# Reshaping a nanobody's interface with Tim21

The starting design is a 121-residue nanobody that lies across the β-strands of its target, the mitochondrial import inner membrane translocase subunit Tim21 from rosids. All three CDR loops take part, along with some of the framework.

Target sequence: MFVAGYKIFNKALKRVQDDAQVRMRVGYPITGYGQESRNRAARQRIPNRIWHDEEGVEHVEVNFYIRGPHGAGKVFAEMFNDQADKQWKYTYLIVQIQAPSQAQLILESYLPSYNAAN

Starting nanobody: QVQLVESGGGLVQAGGSLRLSCAASGFTFNFFKTHWYRQAPGKEREWVAAIYSFDGRTHYADSVKGRFTISRDNAKNTVYLQMNSLKPEDTAVYYCNVMLEDSRGLLDDYWGQGTQVTVSS

Structure prediction before any mutation:
Amino acid sequence: MFVAGYKIFNKALKRVQDDAQVRMRVGYPITGYGQESRNRAARQRIPNRIWHDEEGVEHVEVNFYIRGPHGAGKVFAEMFNDQADKQWKYTYLIVQIQAPSQAQLILESYLPSYNAAN
Amino acid sequence: QVQLVESGGGLVQAGGSLRLSCAASGFTFNFFKTHWYRQAPGKEREWVAAIYSFDGRTHYADSVKGRFTISRDNAKNTVYLQMNSLKPEDTAVYYCNVMLEDSRGLLDDYWGQGTQVTVSS
């Protein structure tokens, strides 16, 4: 079963739920879900990808939606398990606010050049 | 509208080579990340390779490591998968999945239609 995908989804969702900029735009509480559906079970299935790179490092990608009382958005996340300390670290964590107005929030980034992007 | 078109598939003998292309057209976009996936009949879709546009880092599935090379041509807004030493086990429909960033910094995720690769023994 995809235990790592659920673990990474929970990490990313908590980080998003705790972010002041996200809360300001979509409100509180913030719920996360995998797809738009009237079926609760289908909404809770979180798309994820798990792969191992050339050095055997596990990478987990999750993409999911968030919704709060004032807005909604989509989250793009990738984490890898750093072999040096066995900690999960972000390659990126990006929240695209879709309502009430479009914005992109970069919550975590491993890449210094991405942090300098407009 | 964004269009992703895979091309370069076909029929090839074992040991041969093919180069797949995944081209994006429409509005001006920056590639953020590209994956290649494949799906053989009756099997689950499997990840093959990845390239990040921001640093050019590449990753490969164990089953293709050393035989396949993913690359990007920024001028042509195209990602390639060079497939060498092809085996019958590589027979599948190959899909590109591209995360694009528009001029406002907004990301979205796109899939191509797939291109068939058939490797005969």
């Amino acid at each position: 079963m995809f235990v790592a995908g659920y673990k990474i989804f929970n990490k990313a969702l908590k980080r998003v739920q705790d972010d002041a900029q996200v809360r300001m735009r979509v409100g509180y509480p913030i719920t996360g879900y995998g797809q738009e559906s009237r079926n609760r079970a289908a909404r809770q299935r979180i798309p994820n990808r798990i792969w191992h790179d050339e050095e055997g490092v596990e990478h987990v990608e999750v993409n999911f939606y968030i919704r709060g009382p004032h807005g909604a958005g989509k989250v793009f996340a990738e984490m890898f398990n750093d072999q040096a300390d066995k900690q999960w670290k972000y390659t990126y964590l990006i929240v695209q606010i879709q309502a009430p107005s479009q914005a992109q929030l970069i919550l975590e980034s491993y890449l210094p050049s991405y942090n300098a992007a407009n | 509208q964004v269009q992703l078109v895979e091309s370069g598939g076909g029929l090839v003998q074992a040991g041969g080579s093919l180069r797949l292309s995944c081209a994006a057209s429409g509005f001006t976009f920056n590639f953020f990340k590209t994956h290649w996936y494949r799906q053989a009949p009756g099997k689950e879709r499997e990840w093959v390779a990845a390239i990040y546009s921001f640093d050019g880092r590449t990753h490969y599935a164990d089953s293709v490591k050393g035989r396949f090379t993913i690359s990007r041509d920024n001028a042509k807004n195209t990602v390639y998968l060079q497939m060498n030493s092809l085996k019958p086990e590589d027979t599948a429909v190959y899909y590109c999945n591209v995360m694009l960033e528009d001029s406002r910094g907004l990301l979205d995720d796109y899939w191509g239609q797939g291109t068939q690769v058939t490797v005969s023994s």

Numbering runs sequentially along each chain and follows no antibody scheme. All structures and binding effects here are computed, and none has been measured.

In the binder's CDR1, K33 forms salt bridges with target E61 and E78, while F32 rests against target Y92, I94 and Y114. In CDR2, Y52 hydrogen-bonds to target E78. Binder H35, W47 and H59 gather around target W51. CDR3 lays L107 against target F76 and I94 and pairs D109 with target R49. This design is the current lead as the trials begin.

## Trial 1: K33->I and Y52->A

Set against the current lead, the variant with K33->I and Y52->A shows far inferior predicted binding. Isoleucine cannot make the lysine's salt bridges, and alanine lacks the ring and hydroxyl with which binder Y52 meets target E78 and T91. The variant cannot be placed reliably on Tim21, and either change could be responsible. Both are dropped.

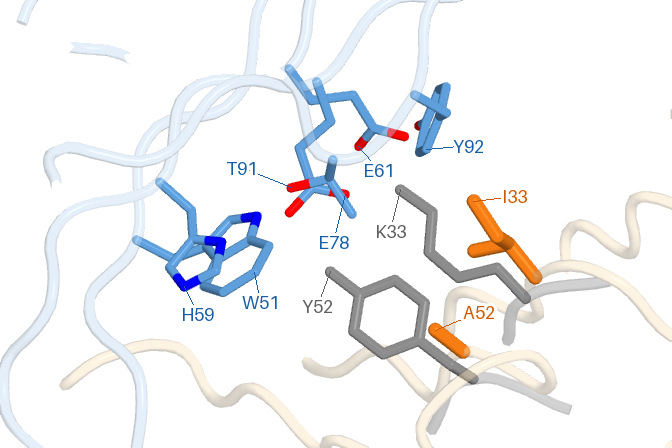
K33->I and Y52->A, with old side chains in gray, new ones in orange and target residues, including E61, E78, T91 and Y92, in blue. The close-ups each come from a single predicted structure, whose polar contacts are dashed; the discussion ignores those that don't recur across predictions.

## Trial 2: L107->S

Given L107->S, the binder is expected to bind Tim21 better. The leucine lies against target F76 and I94 and makes a backbone hydrogen bond to target Q96, whereas serine only grazes F76. Its binder neighbour L106 takes over those interactions, so a small polar residue may let CDR3 settle more comfortably while the hydrophobic patch stays covered. This variant becomes the current lead.

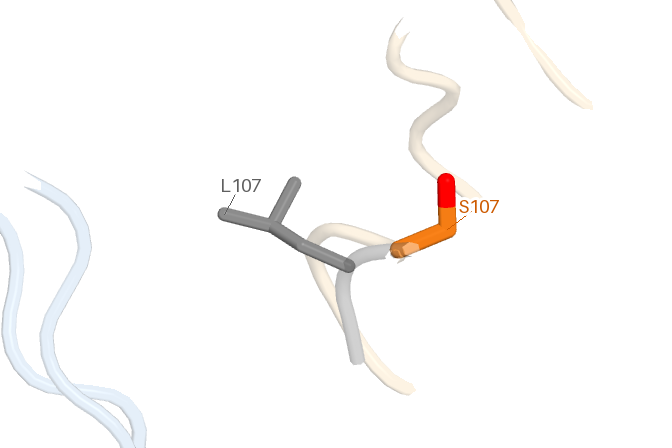
L107->S, with the old binder laid onto the new pose and no target residue near enough to draw.

## Trial 3: H59->F and D108->G

Together, H59->F and D108->G greatly weaken predicted binding. Binder H59 sits against W51, D53 and H59 of the target, and binder D108 forms a salt bridge with target K74. Phenylalanine removes polarity beside an acidic residue, while glycine removes a charge and loosens the CDR3 backbone. Either could explain why no dependable pose emerges, and neither is kept.

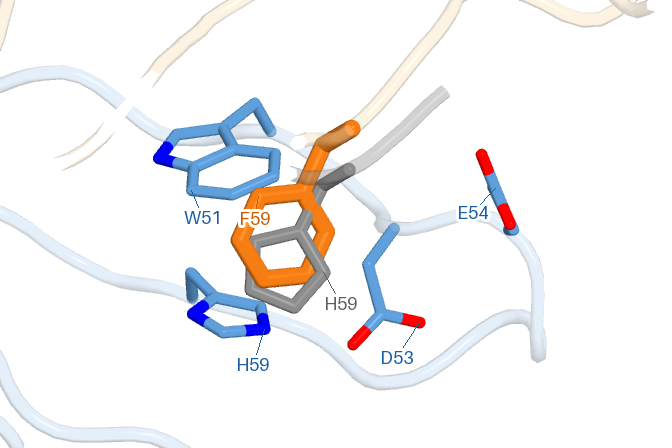
Binder H59->F beside target W51, D53, E54 and H59.

## Trial 4: Y52->W and G105->R

When Y52->W and G105->R are introduced, the modelled complex is much weaker, and its arrangement is uncertain. Tryptophan is bulkier than tyrosine and lacks the hydroxyl suited to target E78. Binder G105 only brushes target Q96 and Q104, but arginine there adds bulk and restricts the loop's backbone. The effects cannot be separated, and the current lead stands.

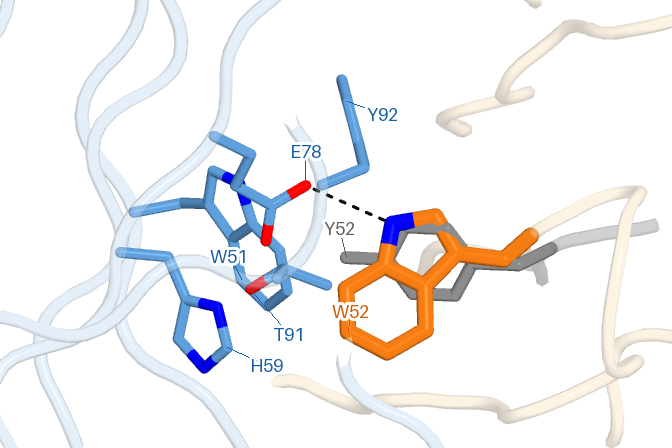
Y52->W among target W51, H59, E78, T91 and Y92.

## Trial 5: T28->D

Applied to this binder, T28->D is predicted to be highly detrimental to binding. Binder T28, in CDR1, makes no lasting contact with Tim21, yet the aspartate variant has no reliable placement. The contacts do not explain this result. Threonine stays.

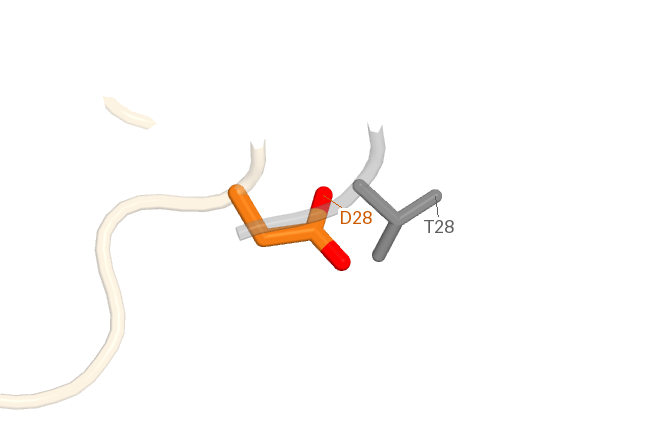
T28->D, with the variant laid onto the earlier pose and no target residue near enough to draw.

## Trial 6: Y52->L

Once Y52->L is made, the binder is expected to grip Tim21 far more loosely than the current lead does. The tyrosine hydrogen-bonds to target E78 and lies against both E78 and T91. Leucine is hydrophobic but has neither a flat ring nor a donor, and it yields no convincing pose. Hydrophobicity alone seems insufficient here, and tyrosine is retained.

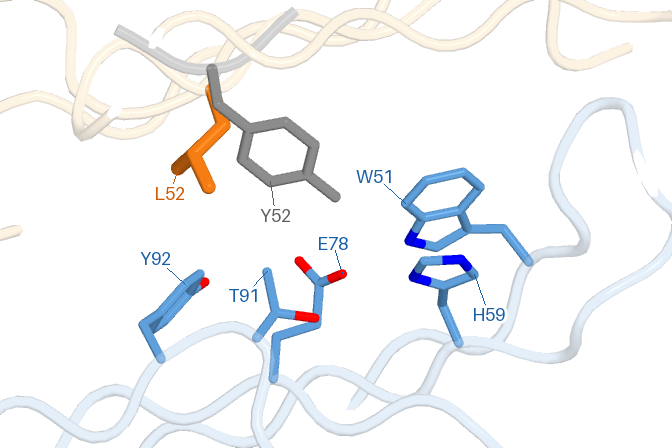
Y52->L with target W51, H59, E78, T91 and Y92.

## Trial 7: K33->A

Compared with the current lead, the K33->A variant has superior predicted binding. It gives up the salt bridges to target E61 and E78 and a hydrogen bond to target Y92, leaving only slight contact with target R49 and E61.

The nanobody also shifts. Binder N30 and F32 now meet target F76, and binder Y52 reaches target Y92. Meanwhile, binder Y60 and K65 let go of target E54, and binder M99 leaves target F76. Burying a long, charged side chain may cost more than its salt bridges repay, and a shorter one may allow a better seat. K33->A joins L107->S in the current lead.

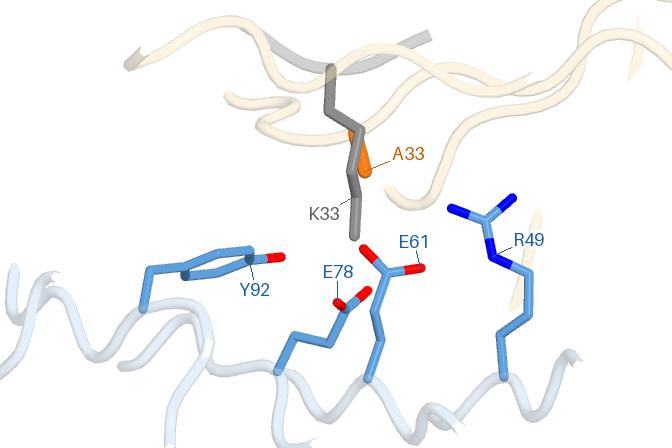
K33->A near target R49, E61, E78 and Y92.

## Trial 8: Y52->R and M99->K

With Y52->R and M99->K, the nanobody is predicted to bind far worse. Arginine might in principle pair with target E78, but it sacrifices the ring lying against target T91 and Y92. Binder M99 nestles among target P47, N48, R49, E61 and N63, where lysine could bury a charge close to R49. No trustworthy pose is available to distinguish these explanations, and both changes are discarded.

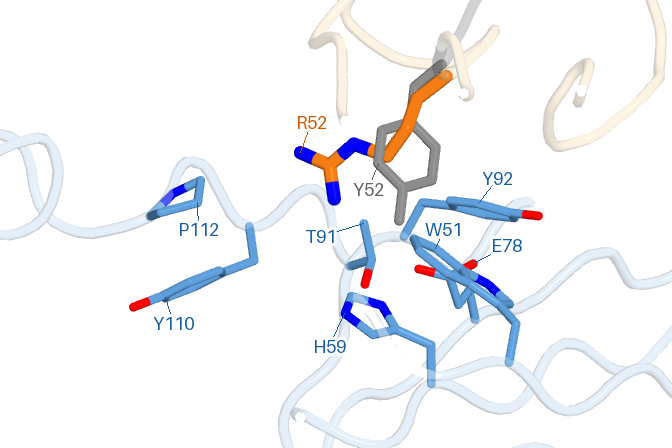
Y52->R laid onto the earlier pose, with target residues including E78, T91, Y92 and Y110.

## Trial 9: L106->V

L106->V weakens computed binding to Tim21. In the current lead's pose, binder L106 rests on target N63, F64 and Y65, whereas valine merely skims target Q35. The shorter, β-branched side chain probably cannot reach the same surface. A new hydrogen bond from binder R57 to the backbone of target T91 apparently does not compensate, so leucine stays.

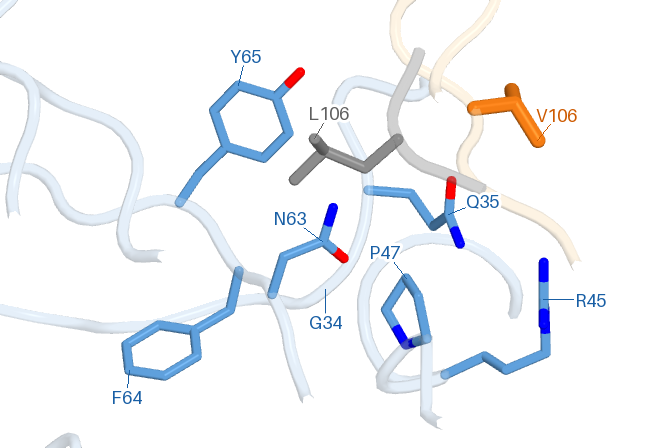
L106->V with target residues including Q35, N63, F64 and Y65.

## Trial 10: H59->L

With H59->L in place, the predicted complex is much weaker. Binder H59 lies against target W51, D53 and E54 and hydrogen-bonds to E54, while the leucine variant finds no well-defined position. A site that combines an indole with acidic side chains plausibly prefers a flat, polar ring, which would also fit the earlier result involving phenylalanine. Histidine is kept.

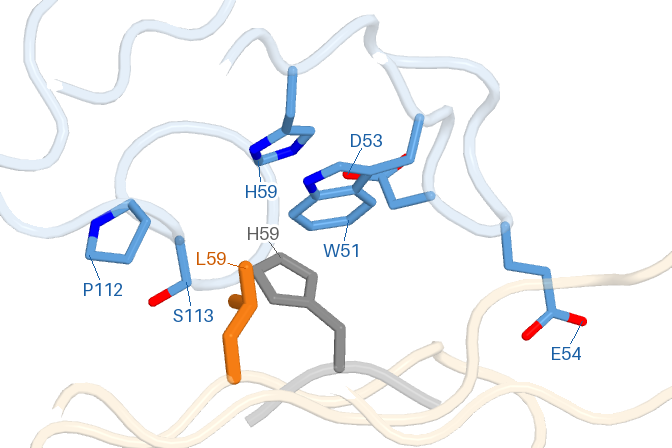
Binder H59->L with target residues including W51, D53 and E54.

## Trial 11: F32->L and L100->I

The pairing of F32->L and L100->I is predicted to be detrimental to binding. Binder F32 spans target F76, Y92 and I94, but leucine reaches only F76. Binder N30 also loses target F76, although binder L106 gains target Q35. Neither side chain at binder position 100 makes steady contact. Reduced hydrophobic coverage is a possible cause, but so is an indirect effect on the shape of CDR3. The current lead is unchanged.

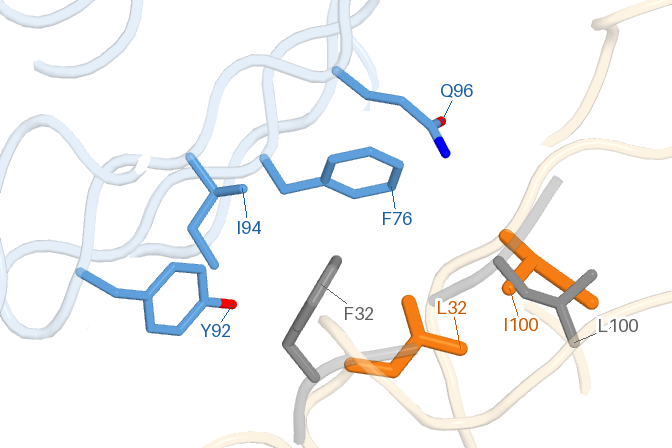
F32->L and L100->I with target F76, Y92, I94 and Q96.

## Trial 12: A33->N and M99->L

After A33->N and M99->L, the binder is expected to hold Tim21 more tightly than the current lead does. Where alanine made little contact, binder N33 hydrogen-bonds to target E61 and Y92 and leans on Y92, engaging this polar site without lysine's length or charge.

Binder L99 stays against target P47, N48 and E61, trades target R49 for V62, and makes a backbone hydrogen bond to target N63. Elsewhere, binder E101 gains contact with target Y65, and binder N30 leaves target F76. Either change or both may supply the benefit, and both pass into the current lead.

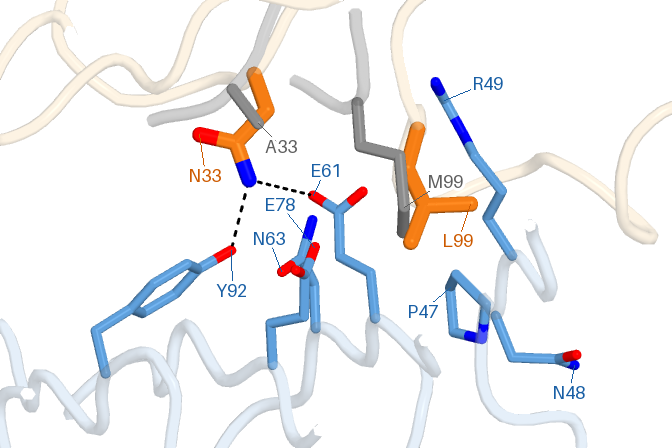
A33->N and M99->L with target residues including P47, N48, E61, N63 and Y92.

## Trial 13: F31->L and Y52->E

Against the current lead, the variant carrying F31->L and Y52->E is far inferior in predicted binding. Binder F31 covers target F76 and Q96, which leucine may do less well. Glutamate at binder position 52 would put a negative charge beside target E78 in place of a hydrogen-bond donor. Both are plausible costs, but the variant's pose is too uncertain to judge them. Neither change is carried forward.

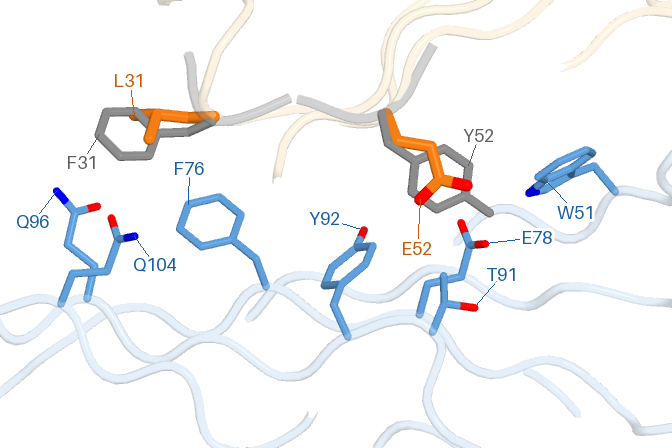
F31->L and Y52->E laid onto the earlier pose, with target residues including F76, E78, Y92 and Q96.

## Trial 14: H35->N and F54->G

If the binder receives H35->N and F54->G, it is expected to bind much worse. Binder H35 hydrogen-bonds to target R49 and fits against R49 and W51, while binder F54 covers target Y92 and I94. Each change removes a ring from the interface, and either loss might account for the lack of a settled pose. Both are rejected.

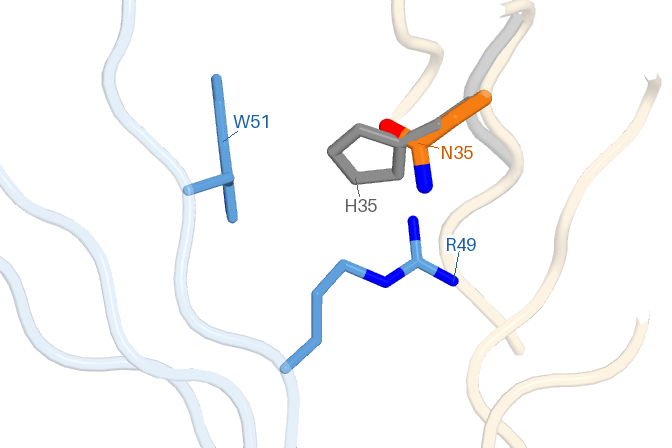
H35->N laid onto the earlier pose beside target R49 and W51.

## Trial 15: F54->G and R57->N

F54->G with R57->N sharply weakens modelled binding. Glycine again removes the ring over target Y92 and I94. Binder R57 hydrogen-bonds to the backbone of target Y110 and lies along target P112, a reach that asparagine probably lacks. No clear binding mode remains. F54->G is common to this trial and the previous one, which is suggestive but does not isolate it. The current lead stands.

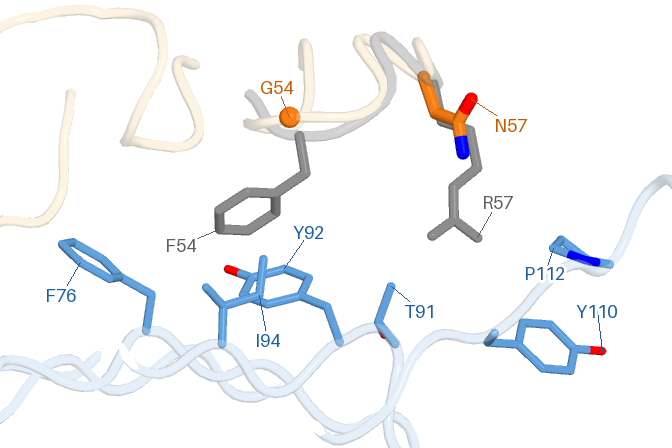
F54->G and R57->N laid onto the earlier pose, with target residues including Y92, I94, Y110 and P112.

## Trial 16: Y52->W

When Y52->W is introduced alone, the computed complex is far weaker. Tyrosine's fit against target E78, T91 and Y92 gives way to an unreliable placement, this time with no second change involved. Aromatic character seems insufficient, perhaps because the indole is too wide or presents its donor poorly to E78. Tyrosine stays.

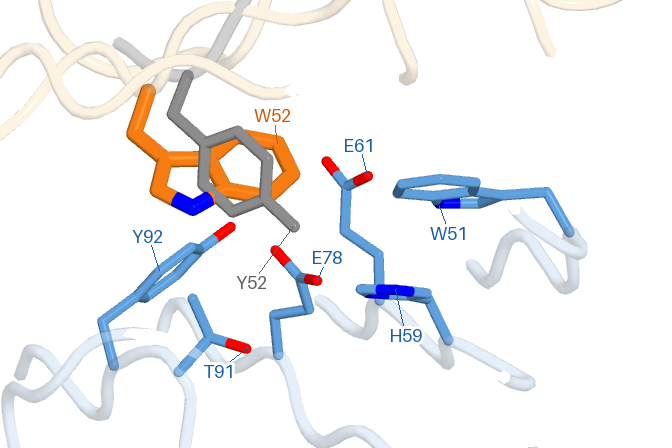
Y52->W with target residues including E61, E78, T91 and Y92.

## Trial 17: F31->T and Y52->V

In this binder, F31->T and Y52->V are predicted to be very damaging to binding. Short, β-branched side chains replace the rings that meet target F76 and Q96 on one side and target E78, T91 and Y92 on the other. The variant cannot be positioned with confidence. This fits the other replacements of binder Y52, although the share due to F31->T is unknown. Both are dropped.

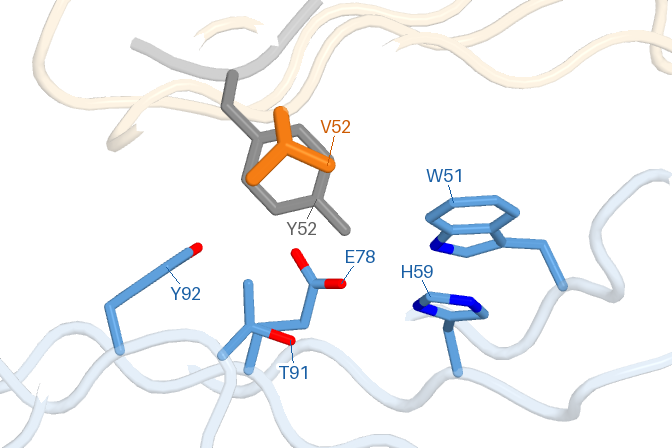
Y52->V among target W51, H59, E78, T91 and Y92.

## Trial 18: H35->R

Once H35->R is made, the predicted grip on Tim21 is far looser than the current lead's. Histidine fits against target R49 and W51 and, when neutral, can accept a hydrogen bond from R49. Arginine would bring extra length and a like charge to that spot, which may be why no credible pose is found. Histidine is retained.

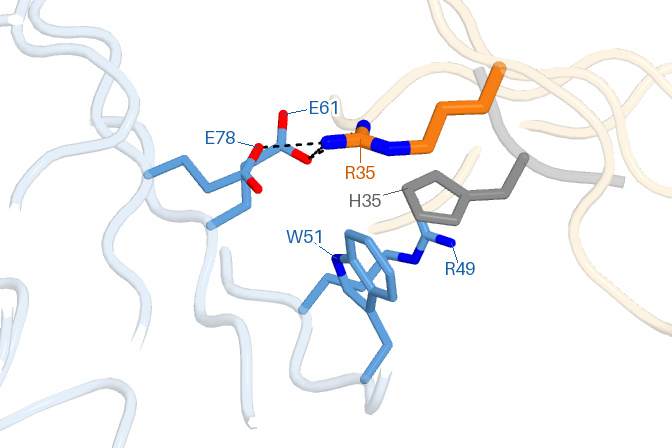
H35->R with target R49, W51, E61 and E78.

## Trial 19: F32->L

Set beside the current lead, the F32->L variant is about equal in predicted binding. Binder F32 now only brushes target N63, K74 and F76, so there seems little to lose. Leucine settles against target F76 and binder F31 gains target I94, while binder N33 loses its hydrogen bond to target E61. Because F32 had a larger role in trial 11, this result does not pin that earlier loss on L100->I. The change is not adopted.

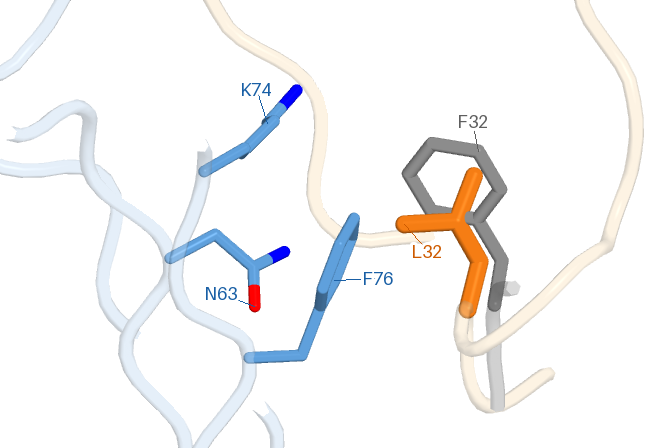
F32->L beside target N63, K74 and F76.

## The final design and what Tim21 wants

The best design is the one from trial 12, which differs from the start by K33->N (by way of alanine), M99->L and L107->S. Its predicted binding is far better than the starting design's, and its interface is modelled with confidence.

Final sequence: QVQLVESGGGLVQAGGSLRLSCAASGFTFNFFNTHWYRQAPGKEREWVAAIYSFDGRTHYADSVKGRFTISRDNAKNTVYLQMNSLKPEDTAVYYCNVLLEDSRGLSDDYWGQGTQVTVSS

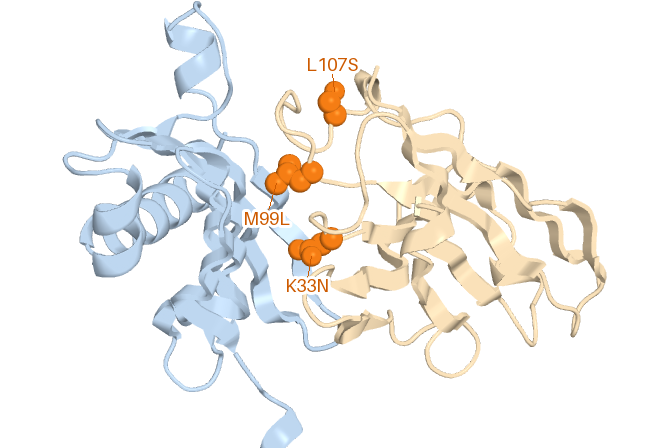
The whole final complex, with Tim21 in pale blue, the nanobody in pale orange and the side chains that differ from the start as orange spheres.

The predictions favor rings that can also hydrogen-bond at three binder positions: Y52 against target E78, T91 and Y92, H35 against target R49 and W51, and H59 against target W51 and E54. A single replacement at any of them can sharply weaken predicted binding. Binder F31 and F54 give hydrophobic cover to target F76, Y92 and I94, and binder R57 reaches the backbone of target Y110, although these three were changed only in pairs. Charged partners add to the interface, with binder K65 meeting target E54 and binder E101 meeting target K74.

The predictions also favor a compact, uncharged residue at binder position 33, with asparagine doing best when accompanied by leucine at 99. In CDR3 they prefer serine to leucine at 107 and, in the pose where it was tested, leucine to valine at 106. They argue against replacing binder Y52, putting arginine at 35 or making 59 aliphatic, and against aspartate at 28 for reasons the contacts do not reveal. Even facing the acidic target pair E61 and E78, a salt-bridging lysine is predicted to bind less well than a small neutral side chain.